Substitutions in a minibinder against an activator of Hsp90 ATPase domain protein

The target was an activator of Hsp90 ATPase N-terminal domain-containing protein from Chlamydomonadales, possibly a single domain of it. Its site combined an exposed strand with a helical surface bearing both acidic and nonpolar side chains.

Target sequence: MAFAACSSNTTGRNPATTGSEEHCFALETMSEDGQGWVLDELGQKLVGLKHRTPRVACRTTQLLSYRGDMSEGDKSMRCNRLDLDLGWEATTPAAEGKIFTGQAKVTMCNKDNHDVVDVAVSVDPACVAALPVGEREREREKMVADVVYAVESLDTAIMEQLNDFLWSMEQHNARSPQAQEEDTVAEGAEGADWGRA

Starting 86-residue minibinder: MSPEELLEELLGEEAYEAALEQAREEAAELLPPGPYTVELTRLAINSRTDADGRRIILVVLRFVFRSEDDDAYEIQTRLRRTEPAR

The two are predicted to dock like this:
């Protein structure tokens, strides 16, 4: 995207050290190369996530869509708002041979000192309608609830992968030629305890 | 309110130090030897209800370890609290 290309084109003497200015951009309006990178990173991180409860095994299968409004600060990348749709599938011994599918709608919003993540799960109605129900409607409802719970429990992995995605964006854009002028790299108070391996 | 204070409000007074200790143990195993500074740079929170009606608070933390050469490494830890069903 032109944002990153402009940064690299300046010979790196720009005011990266001022840090007070944030640059806002939308993921889906980046350059073709930038959007390709984002799609690849989100896909690698978010497709294939697995979770297993005693009653249900599930995994993400597809990144259906993404949209993100980003702010790049001096040393960090913040996501003002990220919206994702993930496809998933799940199985349970209680319905042997049955594959449940659906969507997980993930929203991450920045607050001043943290991000709030929400994962909203929906099950494809056709999967529910095809269950063997008869007089055991409560068992059907419980089975669907167990599936939803298992898919919701992908939230930990999703949150970790979103942090990794933001980290990857920070590293992708982070080099500053002003390192010789900045002395913060030499601060190592906690690092002294860490030098013992 | 700082991220550390928020974390302790949600999960208890020792939550930050527990997460930091876990991050330090992981860093000792994975990172090159040497002195590092460490900073909590990201706190992500989800709250939901489990199948039994209990509230689950999930927190994922990102710590960044920086070497004297300004090499930076990400280590993530997680904390979880399940409240009694009501």
């Amino acid at each position: 995207m032109a944002f990153a290309a402009c940064s690299s084109n300046t010979t790196g003497r720009n005011p990266a050290t001022t840090g007070s200015e944030e640059h806002c951009f939308a993921l889906e309006t980046m350059s073709e190369d930038g959007q390709g990178w984002v799609l690849d990173e989100l896909g690698q991180k978010l497709v294939g996530l697995k979770h297993r409860t005693p009653r249900v095994a599930c995994r993400t299968t597809q990144l259906l869509s993404y949209r993100g409004d980003m702010s790049e600060g001096d040393k960090s990348m913040r996501c003002n708002r990220l919206d994702l749709d993930l496809g998933w599938e799940a199985t349970t011994p209680a319905a042997e041979g049955k594959i449940f599918t659906g969507q997980a709608k993930v929203t991450m919003c920045n607050k001043d000192n943290h991000d709030v993540v929400d994962v909203a799960v929906s099950v494809d109605p056709a999967c529910v309608a095809a269950l063997p129900v008869g007089e055991r409607e409560r068992e059907r409802e419980k089975m669907v609830a167990d599936v939803v719970y298992a898919v919701e429990s992908l939230d930990t992995a999703i949150m970790e992968q979103l942090n990794d995605f933001l980290w990857s964006m920070e590293q992708h854009n982070a080099r500053s030629p002003q390192a010789q002028e900045e002395d913060t790299v030499a601060e190592g108070a906690e690092g002294a305890d860490w030098g013992r391996a | 309110m700082s991220p550390e204070e928020l974390l302790e409000e949600l999960l208890g007074e020792e939550a930050y130090e527990a997460a930091l200790e876990q991050a330090r143990e992981e860093a000792a195993e994975l990172l090159p030897p040497g002195p590092y500074t460490v900073e909590l740079t990201r706190l992500a929170i989800n709250s939901r209800t489990d199948a039994d009606g209990r509230r689950i608070i999930l927190v994922v933390l990102r710590f960044v370890f920086r070497s004297e050469d300004d090499d930076a490494y990400e280590i993530q830890t997680r904390l979880r609290r399940t409240e009694p069903a009501r």

The binder's first strand paired with target D115 and V117, while its second and third strands lay against the helical surface, which spanned target Y149 to E170. All structures were predicted, and each effect came from comparing computed interfaces rather than from measurement. Each variant was made from the best design at that point, called the parent.

1. L43V altered the binder's first strand, where L43 rested against target H114 and formed a backbone hydrogen bond with target D115. Predicted binding was essentially unchanged, and the parent was kept. Valine preserved both interactions, suggesting that a smaller aliphatic side chain sufficed, although binder P3 and L58 lost contact with target N113 and D155, respectively.

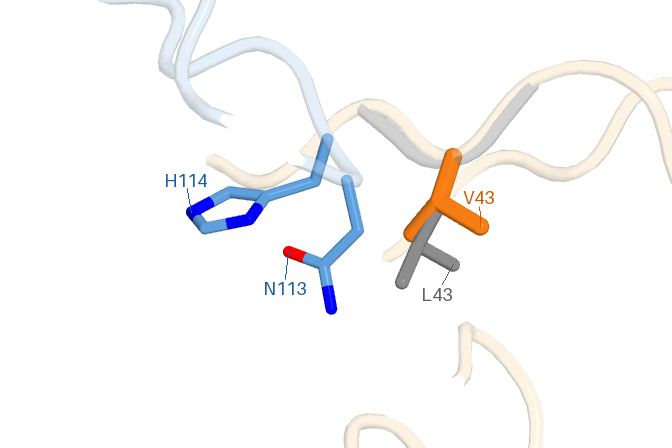
L43V beside target N113 and H114, with the old side chain in gray, the new one in orange and target residues in blue. In every panel, a dashed line is a polar contact in that particular model; the text follows the consensus of the predictions, so the two can differ.

2. L43Y replaced the same leucine, next to target H114 and D115, with an aromatic residue. The variant was predicted to bind far more weakly and was discarded. Tyrosine kept the leucine's contacts and reached target N113, which lost its contact with binder P3. Since valine was tolerated, the ring may have crowded this corner of the interface.

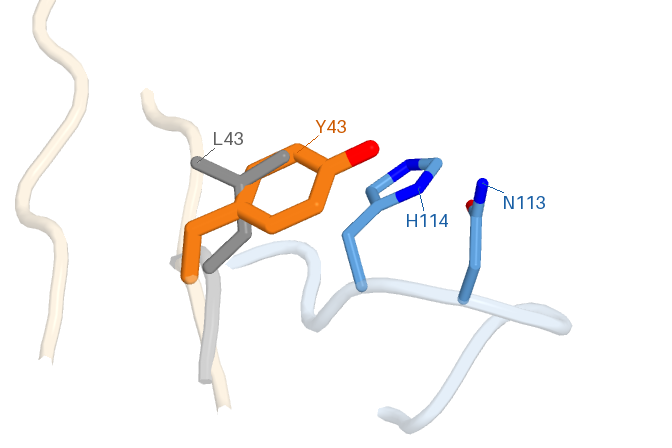
L43Y with target N113 and H114.

3. A23F enlarged an alanine in the binder's second helix that had no consistent target contact. The result was a large predicted loss, so alanine stayed. Phenylalanine did not engage the target either, but binder E74 exchanged its contact with target D164 for a hydrogen bond to W167, and binder R48 lost packing against target D155. The added bulk may have acted indirectly through the binder's fold.

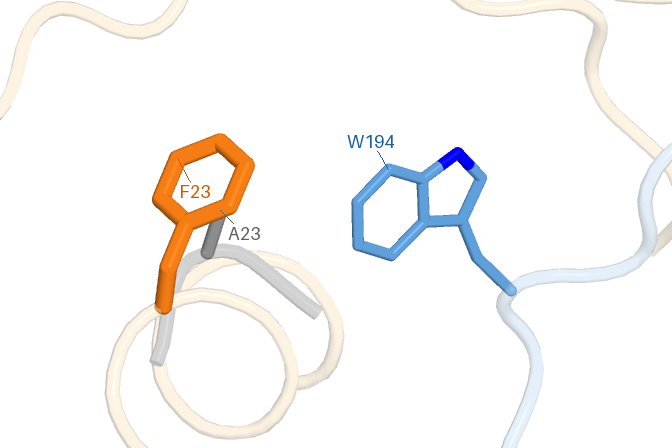
A23F and target W194, with the old binder laid onto the new pose.

4. T37Y changed a first-strand threonine that lay outside the interface. Predicted binding remained about the same, and the substitution was not adopted. Tyrosine also found no lasting partner on the target, which probably explained the lack of effect.

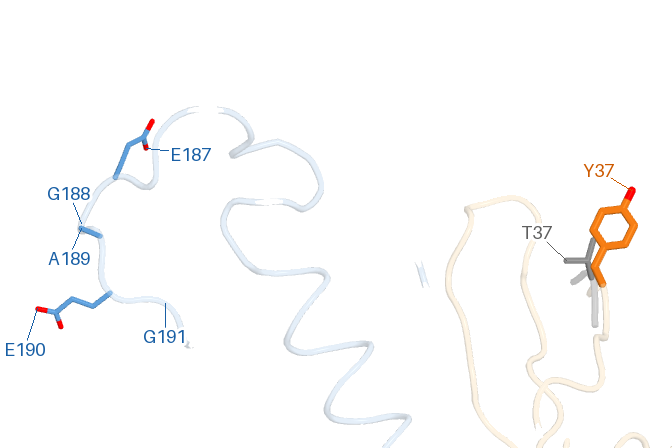
T37Y with target residues E187 through G191.

5. I45F replaced a first-strand isoleucine that touched target H114 and paired through its backbone with D115 and V117. The variant performed like the parent in silico and was set aside. Phenylalanine kept the backbone bonds and leaned on target V116 instead of H114, apparently an even exchange.

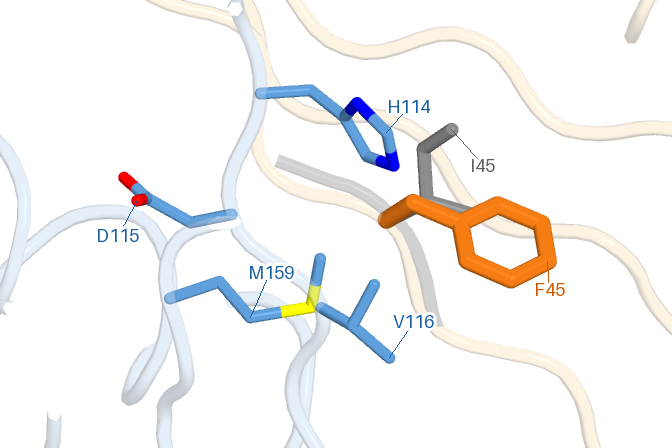
I45F with target H114, D115, V116 and M159.

6. Q76I removed a third-strand glutamine that hydrogen-bonded to target N163, D164 and the backbone of E160. Predicted binding was reduced, and glutamine was retained. Isoleucine lay against target E160 and D164 but formed none of those bonds, suggesting that nonpolar contact could not substitute for an amide on this polar patch.

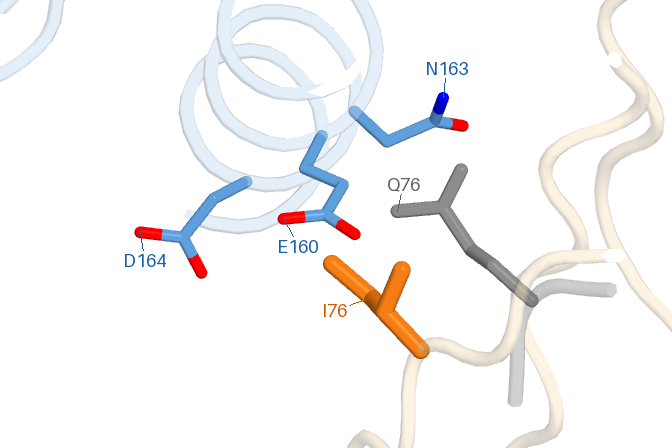
Q76I with target E160, N163 and D164.

7. A27L lengthened a second-helix side chain that made no persistent contact with the target. The variant was a poorer predicted binder and was dropped. Leucine likewise stayed off the target, yet the binder shifted and its E74 lost packing against target D164. As at position 23, extra volume may have disturbed how the helix supported the binding strands.

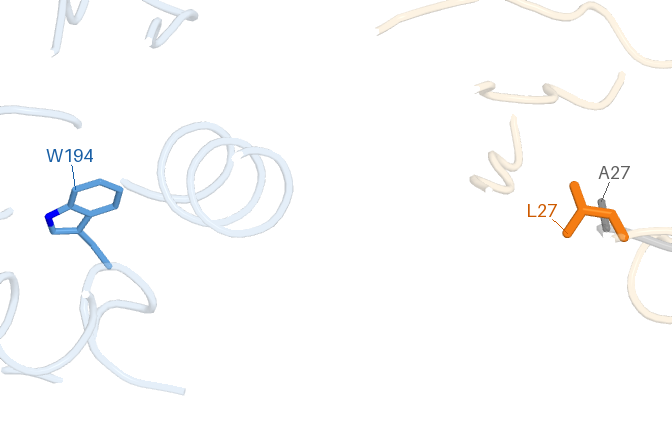
A27L with target W194.

8. S2D placed an acid in the binder's N-terminal loop, where serine only grazed target N113. No appreciable predicted gain or loss followed, and the parent stood. Aspartate was just as marginal a partner for N113, so this side chain probably contributed little.

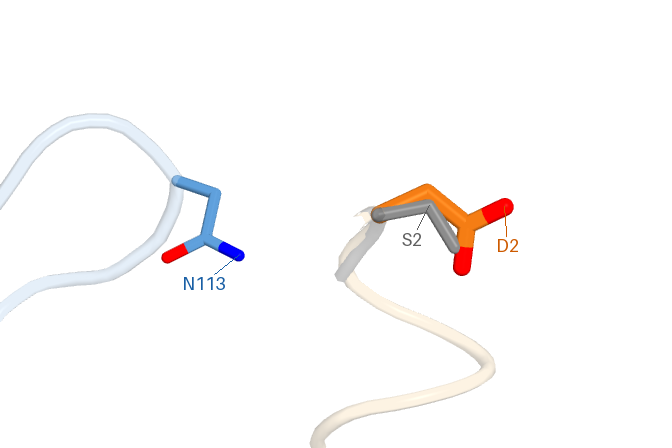
S2D with target N113.

9. N46R replaced a first-strand asparagine that contacted target V117 and M159 and hydrogen-bonded to D155. The variant was predicted to bind more tightly and became the parent. Arginine lay along target V117, V119, D155 and M159, formed salt bridges with D118 and D155, and hydrogen-bonded to the V119 backbone. Its long aliphatic stem and charged tip probably suited this mixed nonpolar and acidic surface, outweighing the loss of binder R48 and L58 contacts with target E152 and D155, respectively.

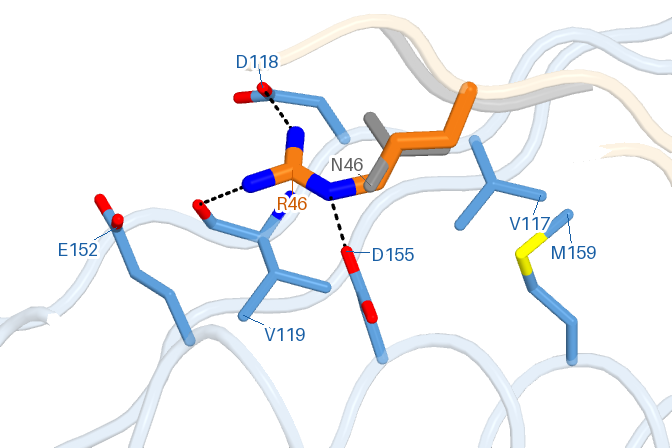
N46R with target V117, D118, V119, E152, D155 and M159.

10. I45V, made on the parent carrying R46, shortened the isoleucine that met target H114 and paired with D115 and V117. Predicted binding was effectively unchanged, so isoleucine remained. Valine reproduced all these interactions. Together with I45F, this suggested that backbone pairing mattered more here than the size of the hydrophobic side chain.

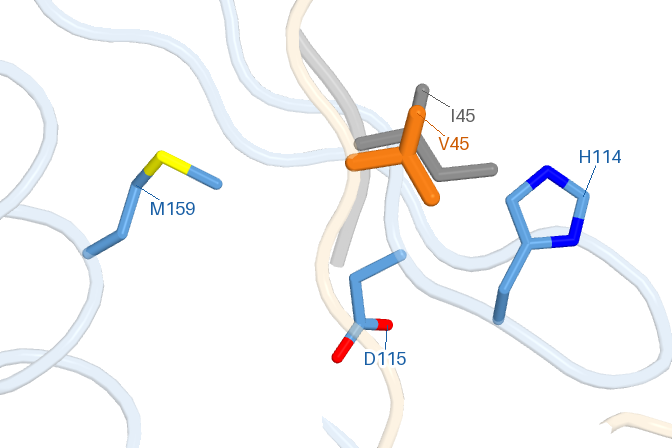
I45V with target H114, D115 and M159.

11. R42L removed a first-strand arginine that, in this parent, formed a salt bridge with target E170, hydrogen-bonded to the M77 backbone and touched N163 and L166. The variant greatly underperformed in silico and was rejected. It could not be placed reliably on the target, leaving the leucine's contacts unknown. The arginine had probably anchored the binder through polar interactions that leucine could not supply.

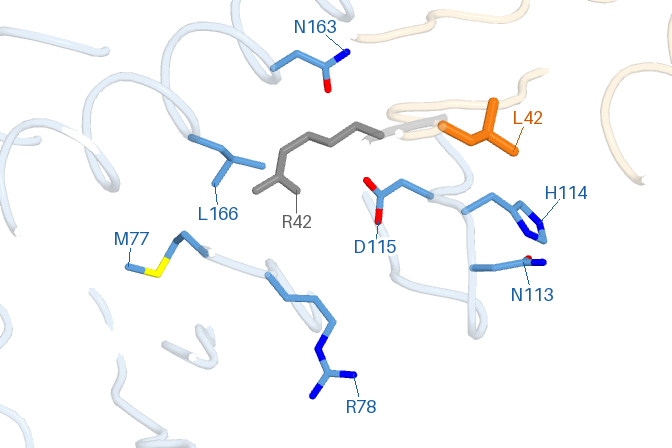
R42L laid onto the earlier design's pose, with target residues including M77, D115, N163 and L166.

12. D50V exchanged a first-strand aspartate resting on target Y149 for a nonpolar residue. The variant was a comparable predicted binder and was not carried forward. Valine still met Y149, while binder R48 gained packing and a salt bridge with target E152, and binder L58 regained target D155. The contacts did not explain why these additions brought no benefit.

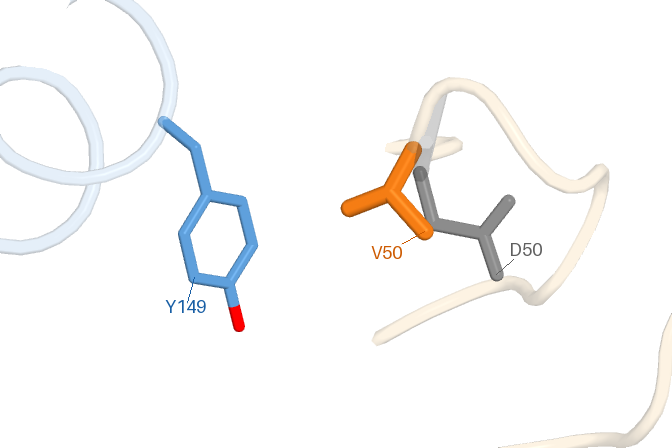
D50V with target Y149.

13. D50G deleted the same side chain from beside target Y149. Predicted binding again held level, and the parent was retained. Glycine made no sustained target contact, implying that the interaction with Y149 was dispensable.

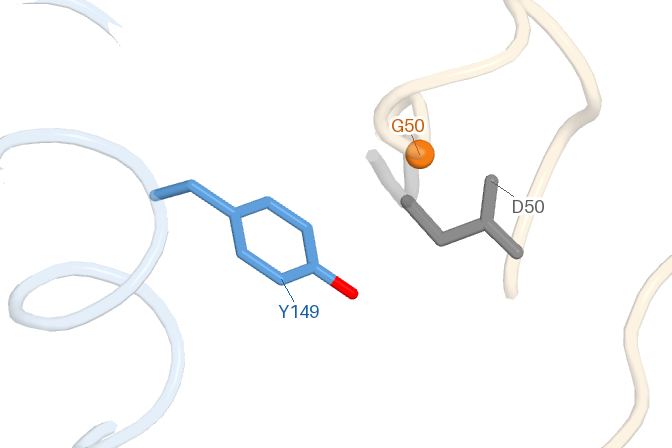
D50G with target Y149.

14. R62Q neutralized a second-strand arginine that lay against target W167 and formed a salt bridge with E170. Predicted binding was improved, and this variant became the parent. Glutamine gave up both interactions and hydrogen-bonded to the backbone of target N163. A compact amide may have fitted the helix better, and the lost salt bridge may have been redundant because binder R42 also engaged E170.

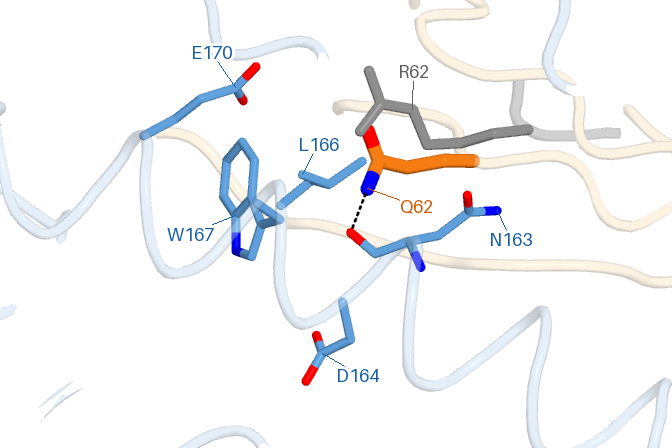
R62Q with target N163, D164, L166, W167 and E170.

15. D71E, made on the parent carrying R46 and Q62, extended a third-strand acid that lacked a regular target partner. The variant roughly matched the parent in silico and was not kept. Glutamate also stayed clear of the target, consistent with a conservative change outside the interface.

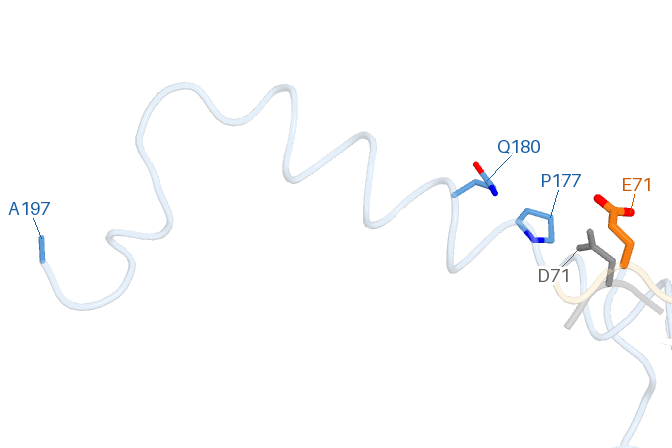
D71E with target P177, Q180 and A197.

The best design combined N46R and R62Q. It was a far better predicted binder than the starting design, and its interface was modelled with confidence.

Final sequence: MSPEELLEELLGEEAYEAALEQAREEAAELLPPGPYTVELTRLAIRSRTDADGRRIILVVLQFVFRSEDDDAYEIQTRLRRTEPAR

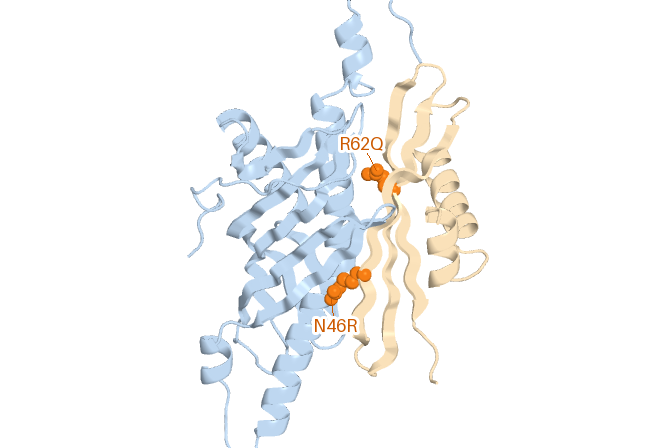
The final complex, with the target in pale blue, the binder in pale orange and the side chains from N46R and R62Q as orange spheres.

Overall, the predictions favored a binder whose positions 43 and 45 paired with the target strand at D115 and V117, flanked by arginines reaching acidic residues. Binder R42 linked target M77 and E170, and binder R46 linked target D118 and D155. Binder R48 and R78 added salt bridges, and V60 and V64 covered target M159 and W167, although these positions were not varied. Near target N163, hydrogen-bonding glutamine was preferred over arginine at binder position 62 and over isoleucine at 76, so positive charge was not favored everywhere.

Binder position 43 accepted leucine or valine, position 45 tolerated hydrophobic side chains of several sizes, and the changes tried at 2, 37, 50 and 71 mattered little. The predictions argued against tyrosine at 43, bulky replacements for the helix alanines at 23 and 27, and nonpolar replacements for R42 or Q76.